How do you grip a protein surface made largely of loops and crowded with negative charge? This site on a DUF3828 domain-containing protein from Pseudomonadota is rich in aspartate and glutamate, and a binder must compensate for the water it strips from them. Our candidate is a 75-residue, three-helix minibinder. All structures and binding effects here are computed rather than measured.

Target: MKKTLFLVCLALLIPSISYANDDSAAKINLVKQVYQEARNPERLSSDILKKYADPSFKKALNVADRAEEGCFDADPIWNSQDPDYQEKVRVSALSNGKVRALLSGRHVDYSVSCSNGTCKISDVGGWKKVLLQCR

Starting binder: QPPSLWIRAQHLRRQEHALVEELGPGGDDDPAMVEVRRQIEAVLDAIREEAEAAAAHGDPHLPDRYRRLRRARQQ

A model of the two together, with the target as the first chain:
């Protein structure tokens, strides 16, 4: 007559991934989000990077945007002069703490720092130094 | 290796975005804005020529990218 509802919350049984001193999953997720946004060719790669940049990297990106001559010789997200916005991307953590986006025959390494649950990009492929010197 | 037309277009579009922010409403007549927009059109015209050549050889990739970029600029 009455059905006893056994609601077993299997969600409570999902193992908590514990990252004591390890931000790799959060860094990987941030870089995956960069590529999700970068698949839209109407979005400028510098604007996407600024959205996720820490203050010092954002400053470098802003300096480069106002330079009289272009500072980038390739798209910094796609590492290409002619990006394929549908290219498959695999994102993984490196042992040196960087995050690698693996592209077809190429890669882009992201320096990512996390603080208080928030991750920011501090550099992409060593571009920060180049951009700060761009006039 | 010199930047491609696509990388040059991206740089010019970044300069335009910075000028829009700096100048605000009514900035369309500023000489710097007029000049950067002229350069964007010149680069887009060069890209169109490459896209037409690619289409003549059966490659739709560049024509599709060019059309999307033009559509975006018509906002």
């Amino acid at each position: 007559m009455k059905k006893t509802l056994f609601l077993v919350c299997l969600a409570l049984l999902i193992p908590s991934i514990s990252y004591a001193n390890d931000d790799s999953a959060a860094k990987i997720n941030l870089v995956k989000q960069v590529y999700q946004e970068a698949r839209n060719p109407e979005r400028l790669s510098s604007d996407i990077l600024k959205k996720y940049a820490d203050p010092s990297f954002k400053k470098a990106l802003n300096v480069a945007d106002r330079a009289e001559e272009g500072c980038f010789d390739a798209d910094p997200i796609w590492n290409s002069q002619d990006p394929d916005y549908q290219e498959k991307v695999r994102v993984s953590a490196l042992s040196n703490g960087k995050v690698r986006a693996l592209l077809s025959g190429r890669h882009v390494d992201y320096s990512v720092s996390c603080s208080n649950g928030t991750c920011k990009i501090s550099d992409v492929g060593g571009w920060k130094k180049v951009l700060l010197q761009c006039r | 290796q010199p930047p491609s037309l696509w990388i040059r277009a991206q740089h010019l579009r970044r300069q335009e975005h910075a000028l829009v922010e700096e100048l605000g409403p009514g900035g369309d007549d500023d000489p710097a804005m007029v000049e950067v927009r002229r350069q964007i059109e010149a680069v887009l015209d060069a890209i169109r020529e490459e896209a037409e050549a690619a289409a003549a050889h059966g490659d739709p990739h560049l024509p599709d990218r060019y059309r999307r970029l033009r559509r975006a600029r018509q906002q």

Each mutant is built on the best design so far, the baseline, and compared with it. Substituted residues always belong to the binder, and their contact partners to the target.

What does Ala18Glu + Glu22Trp do in helix 1, where Ala18 grazes target Arg66 and Glu22 forms a salt bridge with it?

Prediction: The pair strongly destabilizes the complex, leaving no reliable pose. Losing the salt bridge may contribute, as may adding an acid near an acidic surface.

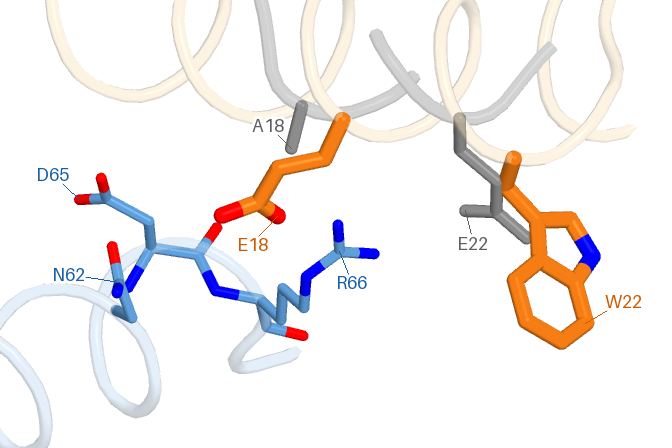
Ala18Glu + Glu22Trp overlaid on the baseline pose near Asp65 and Arg66, with old side chains gray, new ones orange and target residues blue. Each close-up shows one of several predicted models, with close polar atoms joined by dashes; the text follows the consensus of the predictions, so the two can differ.

Ser4, in the loop before helix 1, hydrogen bonds to target Gln81 through both backbone and side chain. How does Ser4His fare?

Prediction: The complex is destabilized, and the binder's placement becomes uncertain. A bulky ring probably cannot reproduce serine's close hydrogen bonding.

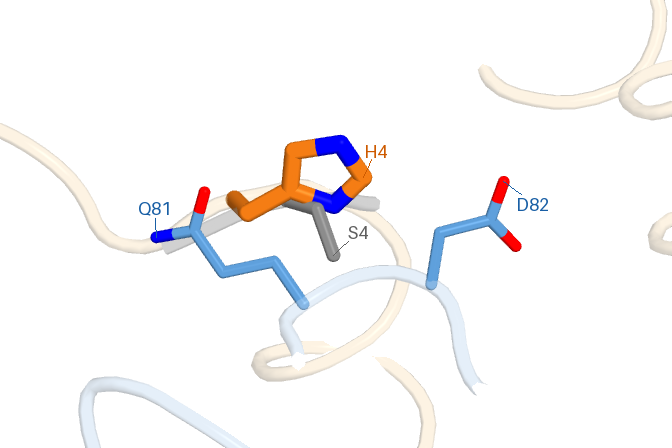
Ser4His beside target Gln81 and Asp82.

In helix 1, Trp6 brushes target Gln81 and Asp82, while Gln15 hydrogen bonds to the backbone of Ala67 and Glu68. What about Trp6Ile + Gln15Arg?

Prediction: This mutant stabilizes the complex and becomes the baseline. Ile6 lightly touches Gln81 and Pro83, and Arg15 rests against Glu68. Positive charge plausibly suits that acidic loop, though either substitution could be responsible.

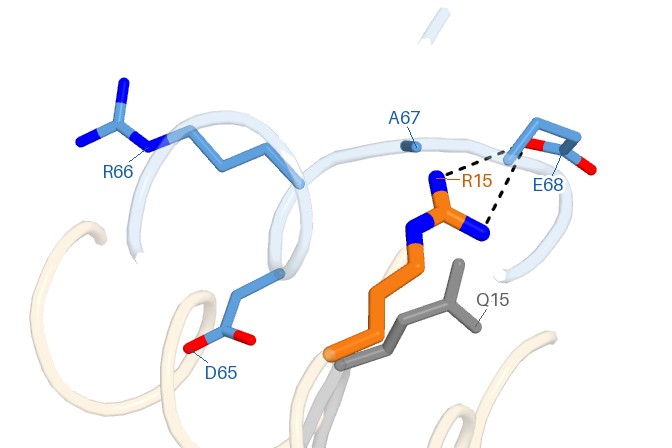
Gln15Arg with target Ala67 and Glu68.

Can Ser4Asn, another polar option, stand in for serine's hydrogen bonds to target Gln81?

Prediction: It destabilizes the complex. Asn4 only skims Gln81, binder Pro2 loses its backbone hydrogen bond there, and binder Arg65 stops packing against Asp82. The longer side chain may displace the loop.

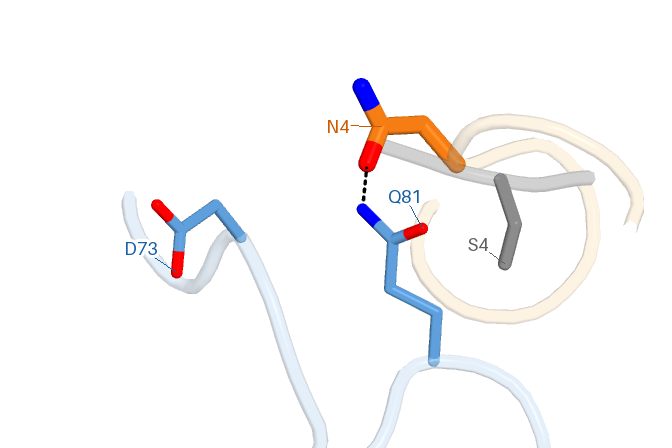
Ser4Asn near target Asp73 and Gln81.

Ile7 in helix 1 nestles against target Asp73, Ala74, Asp75 and Gln81, and Arg68 in helix 3 against Pro41 and Tyr85. What follows from Ile7Arg + Arg68Met?

Prediction: The complex is greatly destabilized, with no dependable pose. Despite the nearby acids, position 7 may need shape more than charge, although Arg68Met could also be costly.

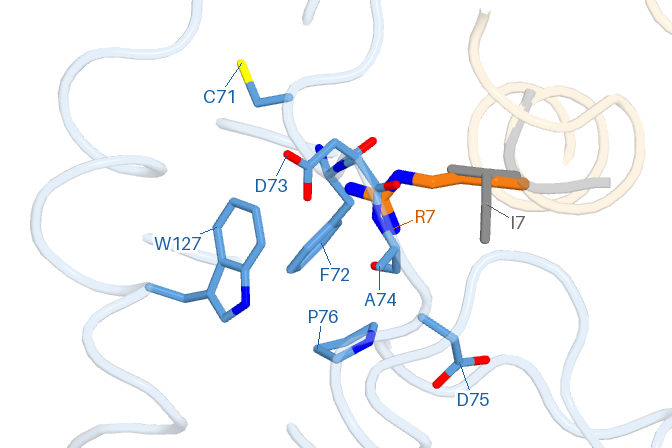
Ile7Arg overlaid on the baseline pose, among target Asp73, Ala74 and Asp75.

His11 in helix 1 hydrogen bonds to the target backbone at Ala67, Glu68 and Gly70, and lies against Glu69 and Gly70. What does His11Lys do?

Prediction: This substitution alone strongly destabilizes the complex, and no clear pose emerges. A flexible amine seems a poor substitute for a rigid ring that presents hydrogen-bonding groups in fixed directions.

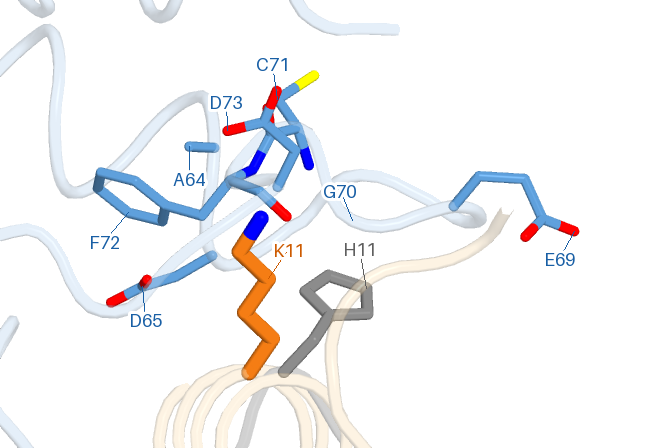
His11Lys overlaid on the baseline pose, near target Glu69 and Gly70.

Ile6 makes only glancing contact with target Gln81 and Pro83. What happens with the larger ring of Ile6Phe?

Prediction: Phenylalanine destabilizes the complex. It just grazes Gln81, and such sparse contacts do not explain the loss.

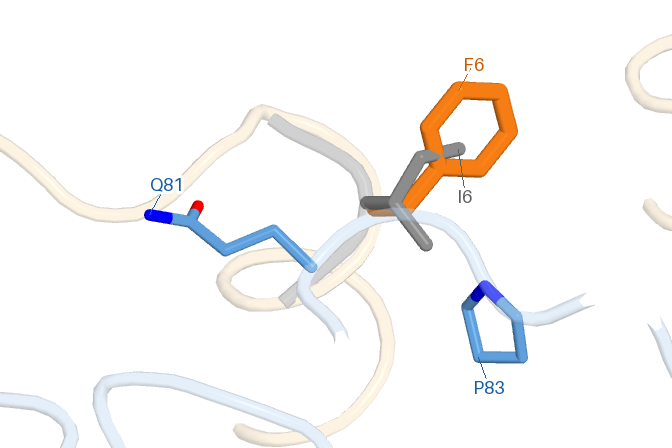
Ile6Phe beside target Gln81 and Pro83.

Ser4 bonds to target Gln81, while Ile7 touches it and the Asp73 to Asp75 stretch. How does Ser4Pro + Ile7Met compare?

Prediction: Together they destabilize the complex. Pro4 touches Gln81 without hydrogen bonding, and Met7 contacts Phe72 and Ala74. Binder Pro2 loses its bond to Gln81, and binder His11 those to Glu68 and Gly70. Proline's lack of a hydroxyl and backbone NH may explain part of this.

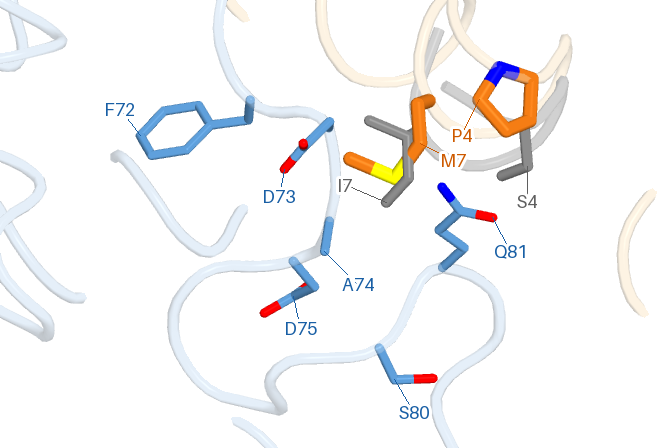
Ser4Pro + Ile7Met with target Phe72, Ala74 and Gln81.

What if Ile7Ala + His11Phe changes both the packing around target Ala74 and the ring that bonds to Ala67, Glu68 and Gly70?

Prediction: A large destabilization follows, without a trustworthy pose. Alanine offers less packing surface and phenylalanine lacks histidine's nitrogens, so both could contribute.

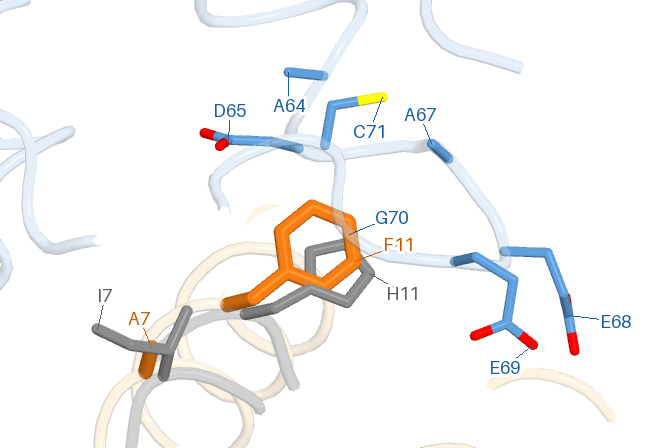
Ile7Ala + His11Phe overlaid on the baseline pose, with target Ala67 through Gly70.

Farther along helix 1, His17 leans on target Leu44 and hydrogen bonds to Asp47. With Ile7 seated around Ala74, what does Ile7Trp + His17Ile bring?

Prediction: The mutant sharply destabilizes the complex and cannot be placed reliably. Tryptophan may be too large, and isoleucine's side chain cannot bond to Asp47.

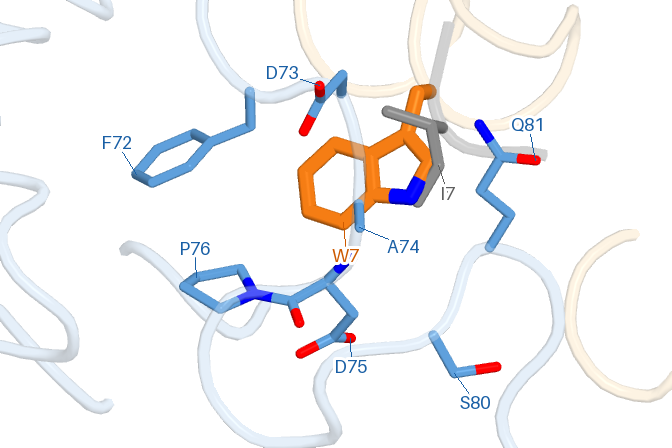
Ile7Trp among target Phe72, Ala74, Asp75 and Gln81.

How about Ser4Thr + Arg15Gln, which adds a methyl group beside target Gln81 and returns the arginine lying against Glu68 to glutamine?

Prediction: The complex is strongly destabilized. Thr4 keeps its packing but only some of serine's hydrogen bonding to Gln81. Gln15 bonds to the Ala67 backbone, while binder His11 loses its bond to Glu68. Both crowding at position 4 and lost charge at 15 are plausible causes.

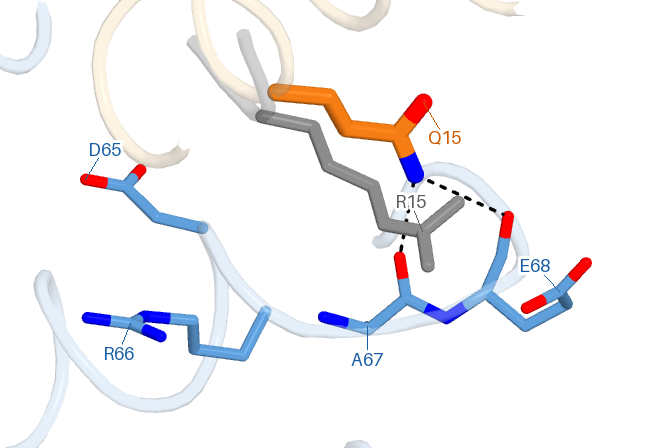
Arg15Gln near target Ala67 and Glu68.

Ile7 sits beside target Asp73 and Asp75, while Glu22 has no persistent contact in this baseline. What does adding positive charge through Ile7Arg + Glu22Lys do?

Prediction: It greatly destabilizes the complex, leaving the pose unresolved. Both mutants carrying Arg7 fare badly, which casts suspicion on that residue without isolating it.

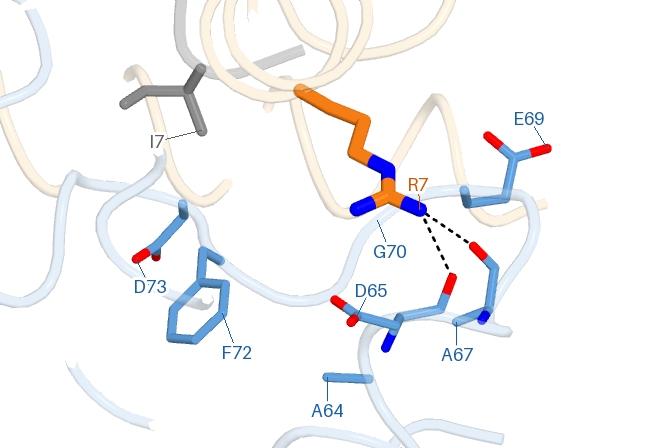
Ile7Arg with target Asp65, Phe72 and Asp73.

In helix 3, Arg65 lies against target Asp82 and forms a salt bridge with it. What is the effect of Arg65Leu?

Prediction: Leucine stabilizes the complex and joins the baseline. It contacts target Pro41, and binder Ala18 now meets target Asp65. Exposed salt bridges compete with water, so a nonpolar contact may be worth more here.

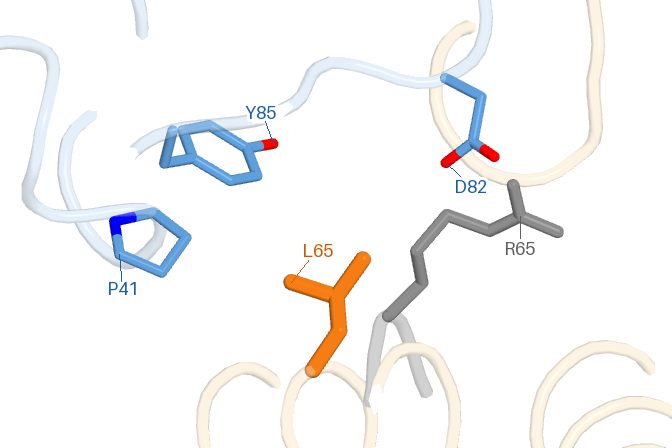
Arg65Leu among target Pro41, Asp82 and Tyr85.

Ile6 now rests on target Asp82. Does trimming one carbon with Ile6Val matter?

Prediction: The trim destabilizes the complex. Val6 only brushes Gln81, Asp82 and Pro83, binder Ala18 leaves Asp65, and binder Arg71 loses a salt bridge to Glu42. Since phenylalanine also falls short, isoleucine's particular shape may help seat the binder.

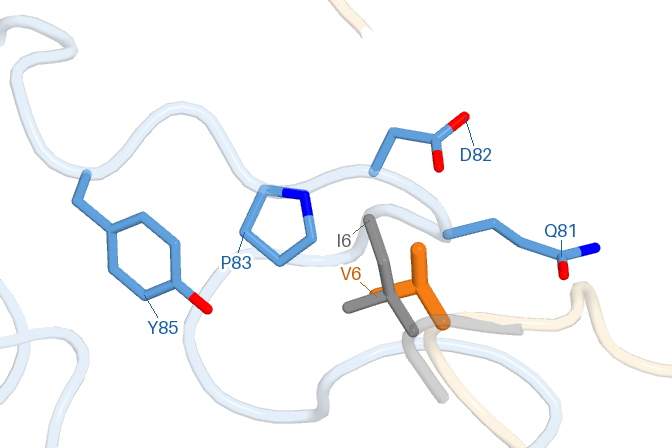
Ile6Val near target Gln81, Asp82 and Pro83.

With Arg15 against target Glu68 and Leu65 against Pro41, how does Arg15Leu + Leu65Met perform?

Prediction: It destabilizes the complex severely, and no convincing pose remains. This again suggests that charge at position 15 matters, although methionine may share the blame.

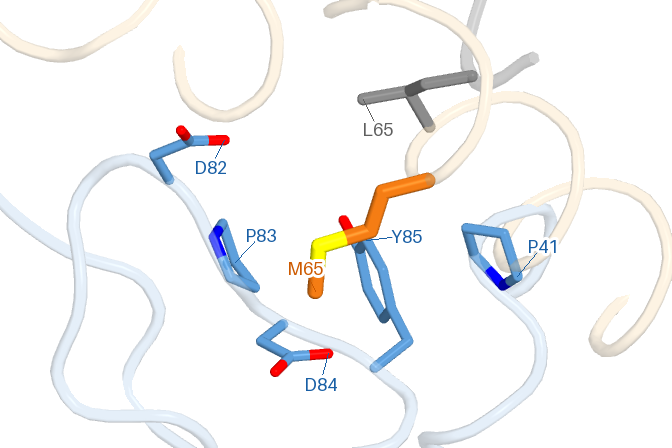
Leu65Met overlaid on the baseline pose, near target Pro41 and Tyr85.

Ile7 contacts target Ala74, Asp75 and Gln81, and Ala18 contacts Asp65. What comes of Ile7Tyr + Ala18Arg?

Prediction: The complex is heavily destabilized, with its geometry uncertain. Either larger side chain could prevent helix 1 from lying close to the target.

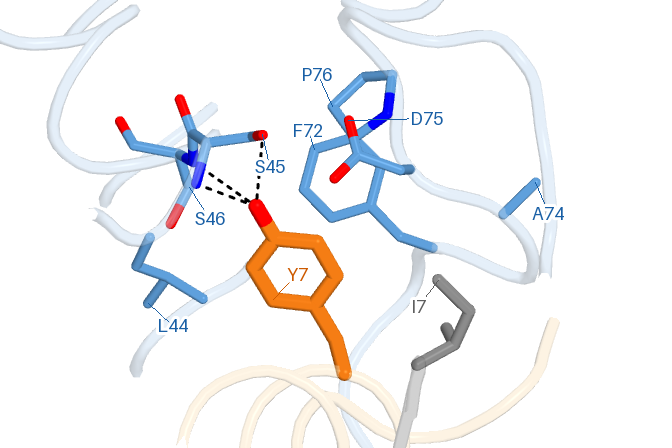
Ile7Tyr with target Phe72, Ala74 and Asp75.

Gln39 in helix 2 has no lasting target contact, while Arg68 touches Pro41 and Glu42. What about Gln39Arg + Arg68Ala?

Prediction: The pair stabilizes the complex and is carried forward. Arg39 forms a salt bridge with target Glu69, and Ala68 keeps contact with Pro41, though binder Leu65 loses its own. The new charge pair is a plausible cause, but neither substitution is tested alone.

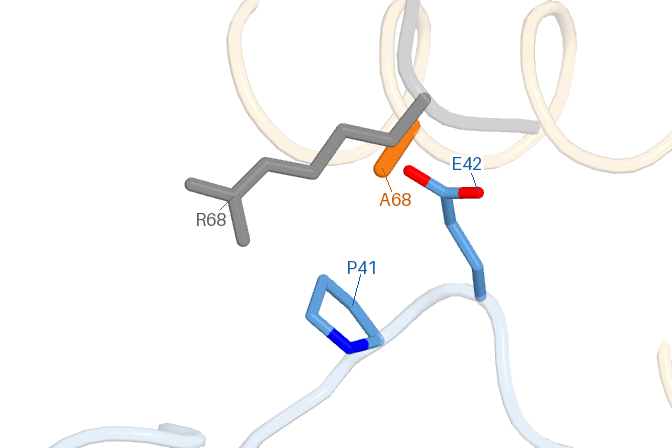
Arg68Ala beside target Pro41 and Glu42.

What happens when Arg39Val + Ala68Gly replaces those partners of target Glu69 and Pro41?

Prediction: The mutant strongly destabilizes the complex. Val39 has no consistent contact, and Gly68 merely skims Pro41 and Glu42. Binder Arg15 loses a hydrogen bond to the Arg66 backbone, although binder His11 gains packing against Ala67. The missing salt bridge and glycine's tendency to loosen helices may both count.

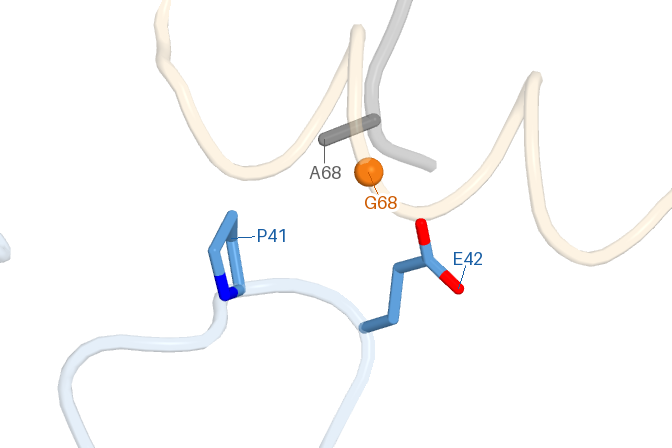
Ala68Gly beside target Pro41 and Glu42.

The best design overall carries Trp6Ile + Gln15Arg + Gln39Arg + Arg65Leu + Arg68Ala. This combination is predicted to stabilize the complex greatly relative to the start, with a confidently modelled interface.

Final binder: QPPSLIIRAQHLRRREHALVEELGPGGDDDPAMVEVRRRIEAVLDAIREEAEAAAAHGDPHLPDLYRALRRARQQ

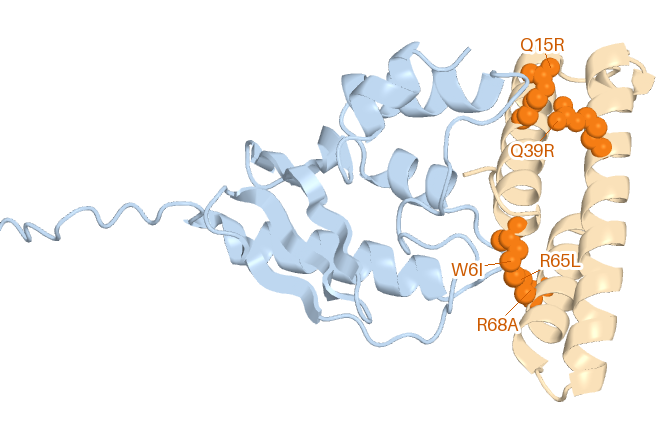
The final complex, with the target pale blue, the binder pale orange and the substituted side chains as orange spheres.

So what does this target want? The predictions favor an interface carried by helix 1 and the loop before it: a small hydrogen-bonding serine at position 4 for target Gln81, medium-sized branched isoleucines at 6 and 7, and histidine at 11 for the backbone around Gly70. Binder Gln10, Arg13 and Arg14, never varied, add polar contacts to target Asp75, Glu42 and Asp65, respectively. Binder His17 and Glu22 pair with target Asp47 and Arg66, with a small alanine at position 18.

Around that core, the predictions favor arginines at 15 and 39, facing target Glu68 and Glu69, and nonpolar leucine and alanine at 65 and 68, which end up against Tyr85 and Pro41. Of those four, only the leucine's benefit is isolated. They disfavor enlarging Ser4, resizing Ile6, replacing His11 and, on the evidence of paired substitutions, disturbing Ile7. Even on this acidic surface, positive charge is expected to help only where it preserves close packing and hydrogen bonds.